# Mutating a nanobody against a Bacteroidales carboxypeptidase regulatory-like domain

The target was a carboxypeptidase regulatory-like domain-containing protein from a Bacteroidales bacterium.

Target sequence: MKHLIFISFILLLGGLSFSCRKPNPPKAVIITLDTSYKPMANVNVTVYAQPNGSYVDPNDKVLNLKETTDASGQARFEFKNEAIFNVKAEFGNPVTRQATGMIILKEDEEITKTLILR

Starting nanobody, numbered sequentially along the chain: QVQLQESGGGLVQAGGSLRLSCAASGSSDSITLRGWYRQAPGKQRELVAHSRNEEYIYYADSVKGRFTISRDNAKNTVYLQMNSLKPEDTAVYYCNALLINPGMADKHYWGQGTQVTVSS

Predicted complex (target, then binder):
Amino acid sequence: MKHLIFISFILLLGGLSFSCRKPNPPKAVIITLDTSYKPMANVNVTVYAQPNGSYVDPNDKVLNLKETTDASGQARFEFKNEAIFNVKAEFGNPVTRQATGMIILKEDEEITKTLILR
Amino acid sequence: QVQLQESGGGLVQAGGSLRLSCAASGSSDSITLRGWYRQAPGKQRELVAHSRNEEYIYYADSVKGRFTISRDNAKNTVYLQMNSLKPEDTAVYYCNALLINPGMADKHYWGQGTQVTVSS
């Protein structure tokens, strides 16, 4: 009886700590560089889940997130939930340079991932 | 694995100069790029300058001709010489190191930032 009450009390205190602050959504900055390490603008960046469902946002199952890099070679993404996503970067029409990678997203974090297009 | 420590920030009048230093310690991987980013109030963090060596140097257009990146490899330190400073250069300046490992994920390491304030 006493250990059940003690455990419940600890859980309530721990819960109050979490309920005091909403975590910020995960964010990512994708930086695209050429092979001379210069930022590349107008790179099409796609963040997507594995087709086999390894890490799929239950609320966003079918969407690829797409952004184009700005003059500083940056593309910025905000996500609903923590996840692991694939990233691809493609330059040109038709595509003449590309890169791929993977990002691990956590709440309250903005990760930076660099892709060097070859 | 890599710790970066900035120094050299401060308050300076427009037209003045500052030199930022970034010492790196604790590393088991190759550092590919060393450089500087900045974040002004209400703006996104932006690349200022980075280099692999003396041949592969990049400067943002807003700082070309005024800022110079350099290295002292014996001290594992990267410098940013900032001349002809303008109020628009006011920001927190972050040292950055990018490690590129074949077959592994690339990693950015960040310093904690140093404030640069340019008064008119």

Every structure and outcome here was computed, and none was confirmed by experiment.

## 1. M104G

Grafting M104G onto the starting nanobody improved its predicted grip on the target. M104, in CDR3, had made no consistent contact, and the glycine only grazed target K113. The more telling change came nearby, where binder D106 gained a hydrogen bond to the backbone of target T114, although the salt bridge from framework R45 to target E110 was lost. Glycine allows backbone angles that other residues disfavor, so it may have let the loop settle against this target strand. The variant became the working design.

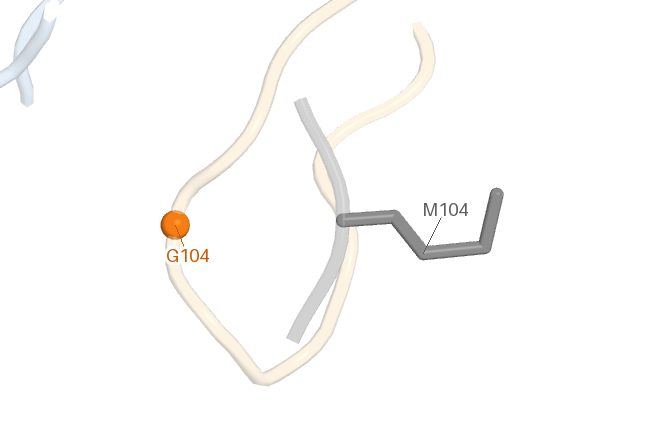
M104G, with the old binder laid onto the new pose, the old side chain gray and the new residue orange; target residues are blue in the close-ups, but none is near enough to draw here. In every panel, a dashed line is a polar contact in that particular model; the text counts only contacts that most of the models share.

## 2. H108N

Under H108N, the predicted affinity fell sharply. H108, in CDR3, had rested against target T112 and hydrogen-bonded to target T114, whereas the asparagine variant could not be placed reliably on the target. Asparagine can also form hydrogen bonds, but it is shorter and has no ring, so it probably could not serve both threonines as histidine had. H108 was kept.

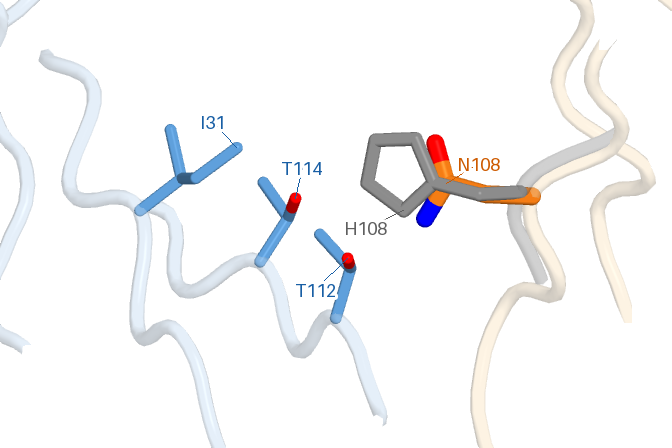
The H108N variant laid onto the earlier design's pose, with target I31, T112 and T114.

## 3. P102E

The P102E variant, set against the working design, was predicted to be a roughly equivalent binder. The CDR3 proline had no lasting contact, and the glutamate made a backbone hydrogen bond to target K113. Elsewhere, binder Q44 lost its hydrogen bond to target R76, while binder H50 and H108 lost their packing against target L33 and T112, respectively. The gain and the losses seem to have offset each other, and the mutation was not carried forward.

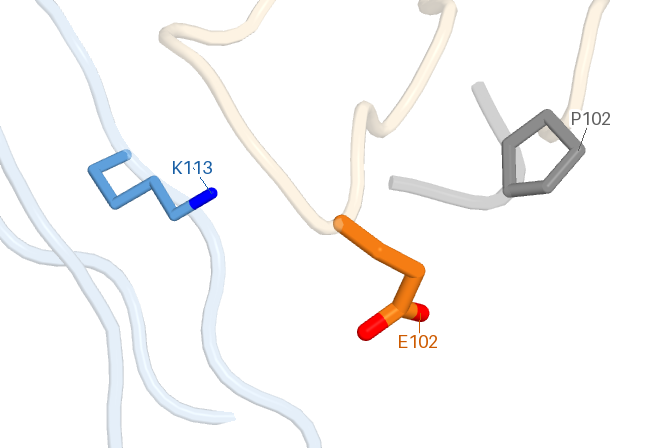
P102E beside target K113, with the old binder laid onto the new pose.

## 4. Y58M

The next change was Y58M, and the outcome was a steep decline in predicted binding. Y58, in CDR2, had lain against K38 and P39 in a target loop, and with methionine there the modelled complex was uncertain. A flat aromatic ring makes a good partner for proline and for the aliphatic stem of lysine. Methionine is hydrophobic too, but its flexible chain presumably offered a poor substitute for that surface. The tyrosine stayed.

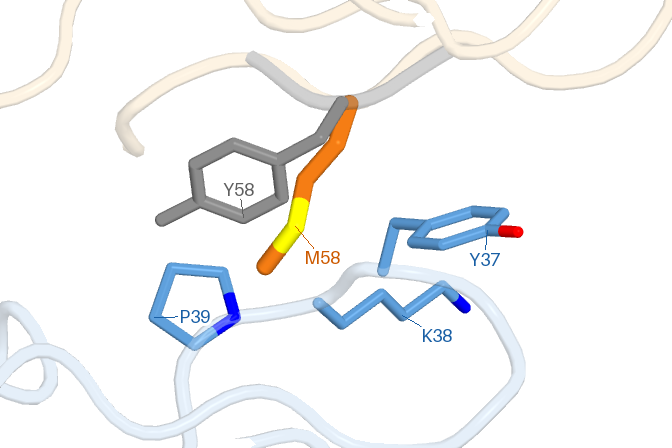
The Y58M variant laid onto the earlier design's pose, with target Y37, K38 and P39.

## 5. I100E

Given I100E, the binder was expected to bind the target less well. The CDR3 isoleucine had made a hydrophobic contact with target I116, and the glutamate hydrogen-bonded to target Y37 instead. Binder T32 lost its contact with that tyrosine, and binder D106 lost both its packing against target K113 and its hydrogen bond to the target T114 backbone. A charge at this nonpolar spot apparently unsettled the loop by more than the new bond could repay. I100 was retained.

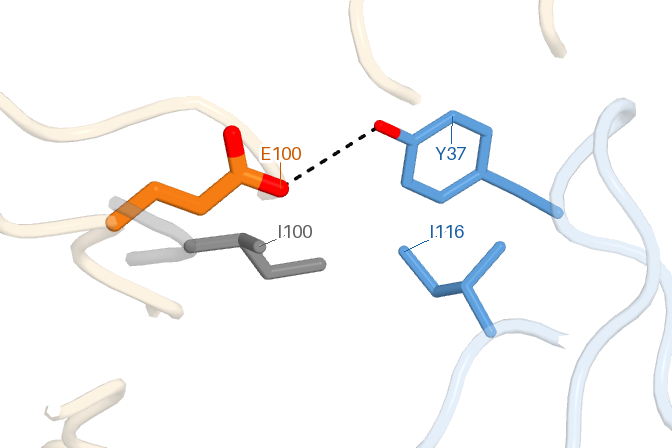
I100E, shown with target Y37 and I116.

## 6. R52Y

Introducing R52Y into the working design greatly loosened its predicted grip. R52, in CDR2, had both leaned on target Y37 and hydrogen-bonded to it, while the variant gave no dependable binding pose. Arginine can lay its long chain and flat, charged tip along an aromatic ring. A tyrosine might look like a reasonable stacking partner, but it probably lacked the flexibility or charge that this site called for. The mutation was dropped.

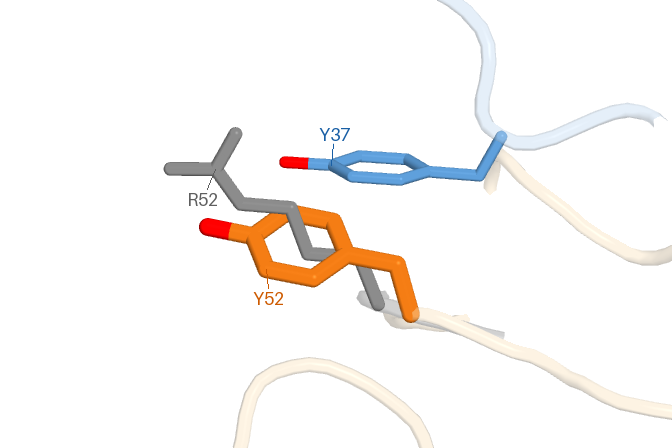
R52Y, shown with target Y37.

## 7. N101R

With N101R, the computed affinity moved upward. N101, in CDR3, had no persistent contact, whereas R101 formed a backbone hydrogen bond to target K113, and binder A105 came to rest against target I111. In exchange, binder T32 lost its packing against target Y37, binder Q44 its hydrogen bond to target R76, and binder H108 its packing against target T112.

Because the new bond involved backbone, the benefit may have come from a better-seated loop, and the contacts do not establish a role for the positive charge. The working design now carried N101R/M104G.

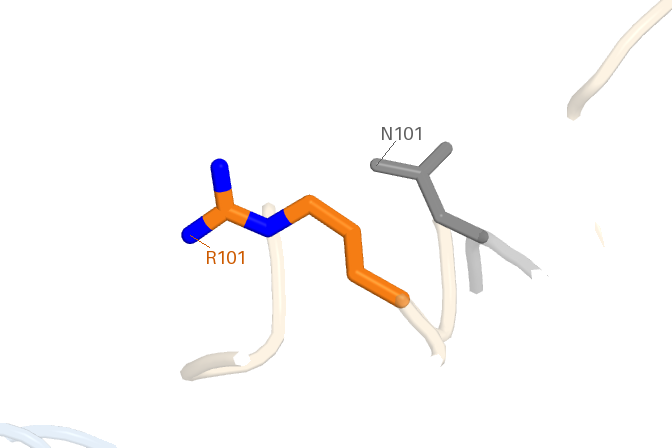
N101R, with the old binder laid onto the new pose and no target residue near enough to draw.

## 8. Y56N

The Y56N variant was modelled as about as strong a binder as the working design. Y56, in CDR2, had sat against target S36 and Y37, and the asparagine touched the same residues. A smaller polar side chain thus seemed sufficient for this part of the target loop, suggesting that the ring contributed little. With nothing gained, Y56 remained.

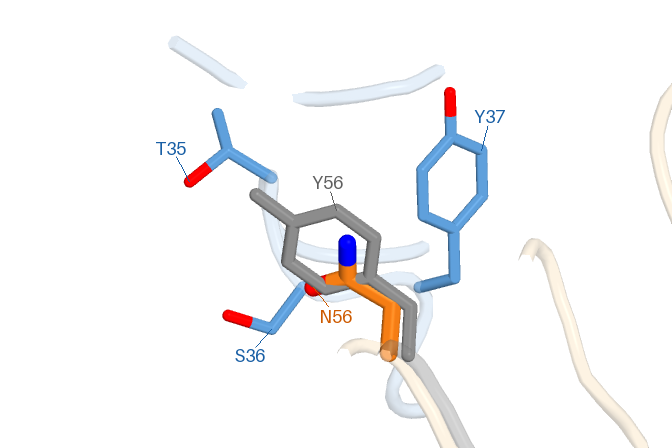
Y56N, shown with target T35, S36 and Y37.

## 9. R52V

Position 52 was changed again, to give R52V, and predicted binding declined severely. In the current working design, R52 still lay against target Y37, though without the earlier hydrogen bond. The valine variant could not be docked with any certainty. Since both a large aromatic and a small branched residue had now fared badly, hydrophobic surface alone seemed insufficient, and the site probably depended on arginine's reach or charge. R52 was kept.

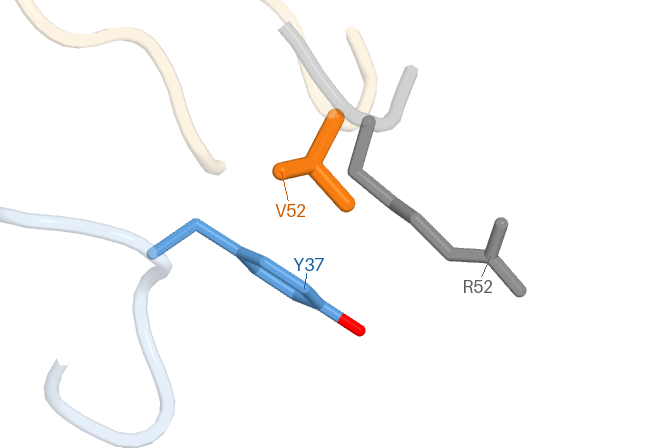
The R52V variant laid onto the earlier design's pose, with target Y37.

## 10. Y58F

Given Y58F, the binder was expected to bind much as before. Phenylalanine preserved the packing of this CDR2 position against target K38 and P39. Read alongside Y58M, this suggested that the aromatic ring was the useful part of the tyrosine and that its hydroxyl was dispensable. The working design kept Y58.

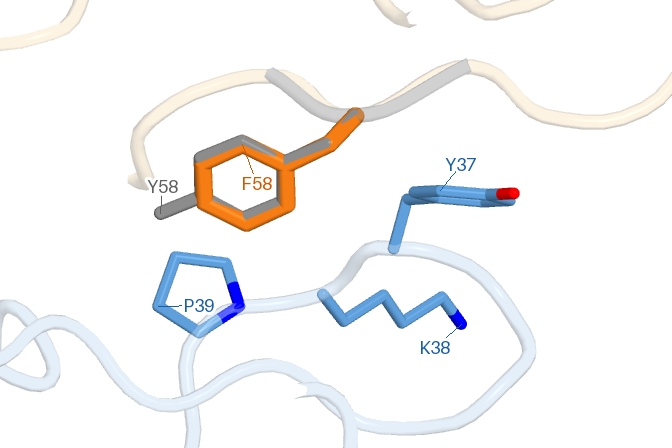
Y58F, shown with target Y37, K38 and P39.

## 11. D106N

Putting D106N into the working design weakened its predicted hold drastically. D106 was the centre of the CDR3 interface: it paired backbone to backbone with target T112, hydrogen-bonded to target T112 and T114, including the backbone of the latter, and nestled against the whole stretch from T112 to T114. The asparagine variant had no trustworthy pose.

Asparagine is nearly the same shape as aspartate, but it removes the charge and turns an acceptor oxygen into a donor group. The likely inference is that the threonine hydroxyls and backbone here needed a carboxylate to accept their hydrogen bonds. D106 stayed.

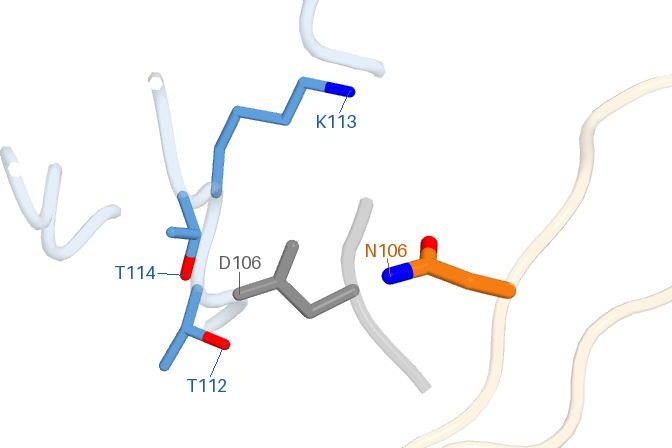
The D106N variant laid onto the earlier design's pose, with target T112, K113 and T114.

## 12. L33M

Under the binder mutation L33M, the modelled affinity moved downward. The CDR1 leucine had packed against target Y37, and methionine did so too, so the contacts do not explain the loss. The branched leucine may simply have fitted the ring better than a more mobile chain. The mutation was not adopted.

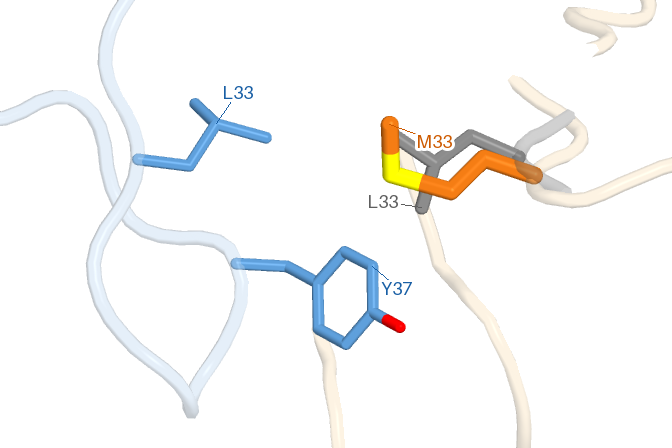
Binder L33M, shown with the target's own L33 and Y37.

## 13. L98V

Compared with the working design, the L98V variant was a roughly equal binder in the prediction. L98, in CDR3, had only brushed target T114, and the shorter valine made no regular contact. That marginal touch appeared to be worth little, and a smaller nonpolar residue was tolerated. L98 was left in place.

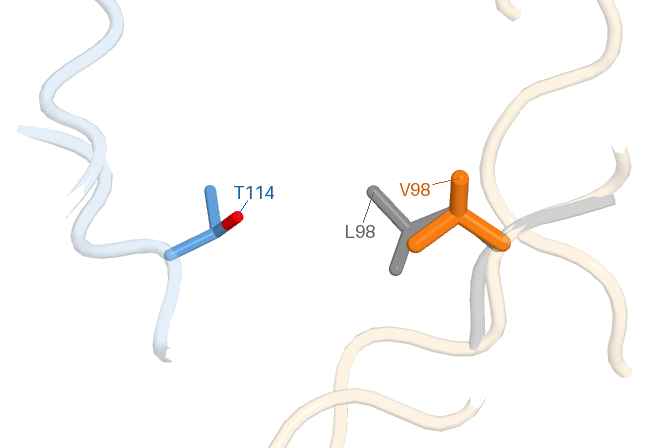
L98V, shown with target T114.

## 14. T32I

The binder next received T32I, and the result was a large drop in predicted binding. T32, in CDR1, had been only lightly in contact with target Y37, yet the isoleucine variant could not be positioned convincingly. So faint a contact does not account for the size of the effect. The added bulk may have crowded the site, or the threonine hydroxyl may have helped shape the binder's own loop. T32 was retained.

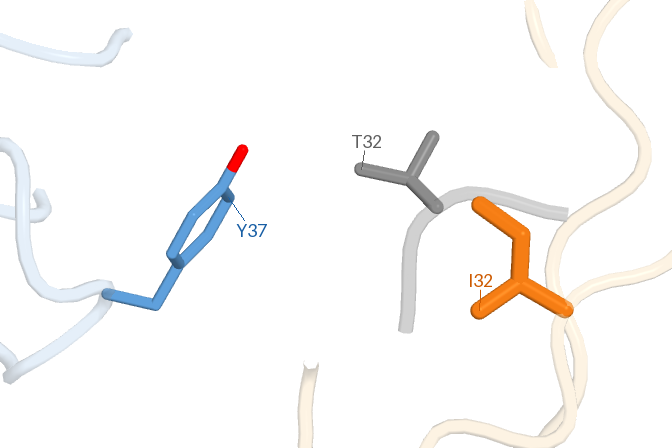
The T32I variant laid onto the earlier design's pose, with target Y37.

## 15. L98R

Given L98R, the binder was predicted to bind far worse. The leucine's slight contact with target T114 gave way to a complex with no well-defined arrangement. As valine had shed that contact harmlessly, the trouble probably lay in what arginine added: a long, charged side chain beside the strand that CDR3 held. The mutation was discarded.

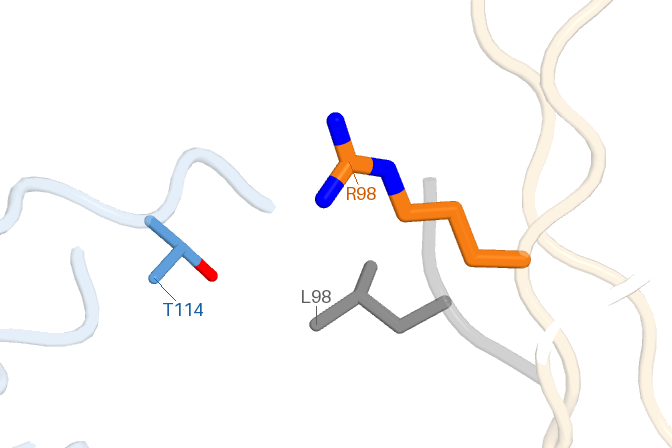
The L98R variant laid onto the earlier design's pose, with target T114.

## 16. D106H

Grafting D106H onto the working design loosened its predicted grip severely. The aspartate had supplied close packing and a hydrogen-bond network along target T112 to T114, and with histidine no reliable pose emerged. Histidine is bulkier, but the similarly sized asparagine had also been far worse than aspartate. The shared loss of the carboxylate was therefore the simplest explanation, and D106 was kept again.

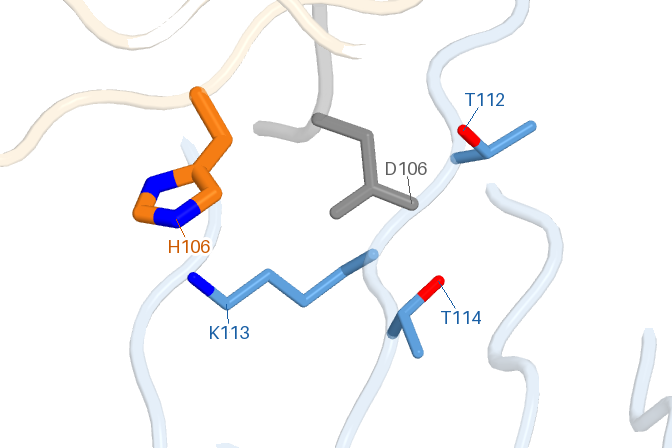
The D106H variant laid onto the earlier design's pose, with target T112, K113 and T114.

## 17. A105N

Under A105N, the predicted affinity rose sharply. A105, in CDR3, had touched only target I111. The asparagine kept that contact, reached across to pack against target I104, and hydrogen-bonded to its backbone. Binder H108 also regained its packing against target T112. The amide probably gave the loop a foothold on another target strand, which alanine's methyl group could not provide. The mutation was carried forward.

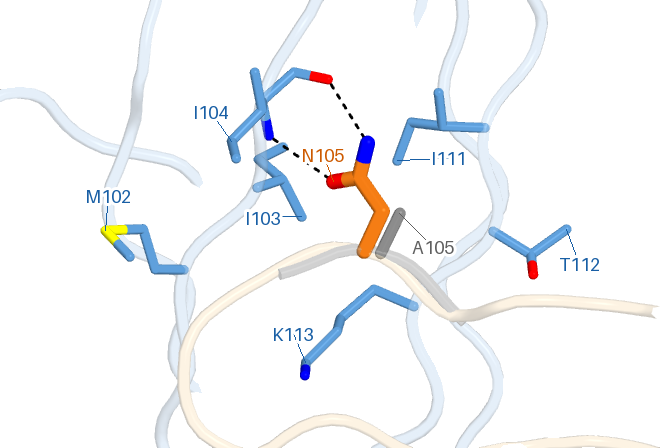
A105N, shown with target M102, I103, I104, I111, T112 and K113.

## The best design

The best design was N101R/M104G/A105N, with all its mutations in CDR3. It was predicted to bind far better than the starting nanobody, and its interface was modelled with confidence.

Final sequence: QVQLQESGGGLVQAGGSLRLSCAASGSSDSITLRGWYRQAPGKQRELVAHSRNEEYIYYADSVKGRFTISRDNAKNTVYLQMNSLKPEDTAVYYCNALLIRPGGNDKHYWGQGTQVTVSS

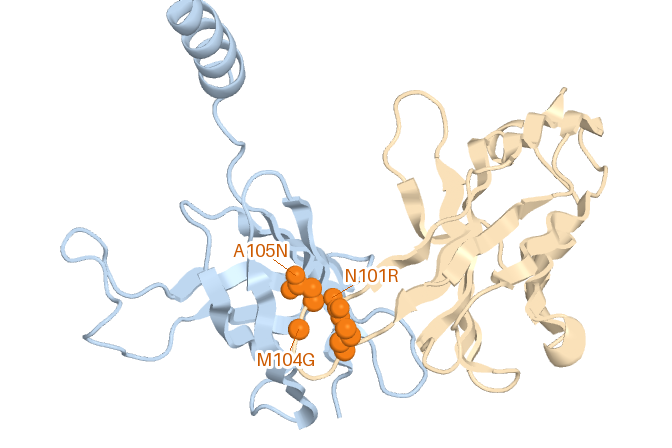
The whole final complex, with the target pale blue, the binder pale orange and the side chains that differ from the start as orange spheres.

## What this target wants from a binder

The predictions favor a CDR3 that lies closely along the target strand from I111 to T114. On the binder, that means aspartate at 106 for the hydrogen-bond network, histidine at 108 against target T112, and asparagine at 105 to reach the backbone of target I104. R101 and G104 are favored too, each making a backbone hydrogen bond to target K113 in the final model, and position 100 prefers nonpolar isoleucine to glutamate.

At the target loop from S36 to P39, the predictions favor binder R52 and L33 against target Y37, and an aromatic ring at binder position 58 against target K38 and P39. Binder H50 also hydrogen-bonded to the target Y37 backbone, but was never varied. There is some latitude at binder positions 56, 98 and 102, which accepted asparagine, valine and glutamate, respectively.

The changes to avoid, by these predictions, are loss of the binder's D106 carboxylate, R52 side chain or ring at 58, asparagine at 108, and methionine at 33. Even lightly engaged binder positions call for care, since isoleucine at 32 and arginine at 98 both cost heavily in predicted binding.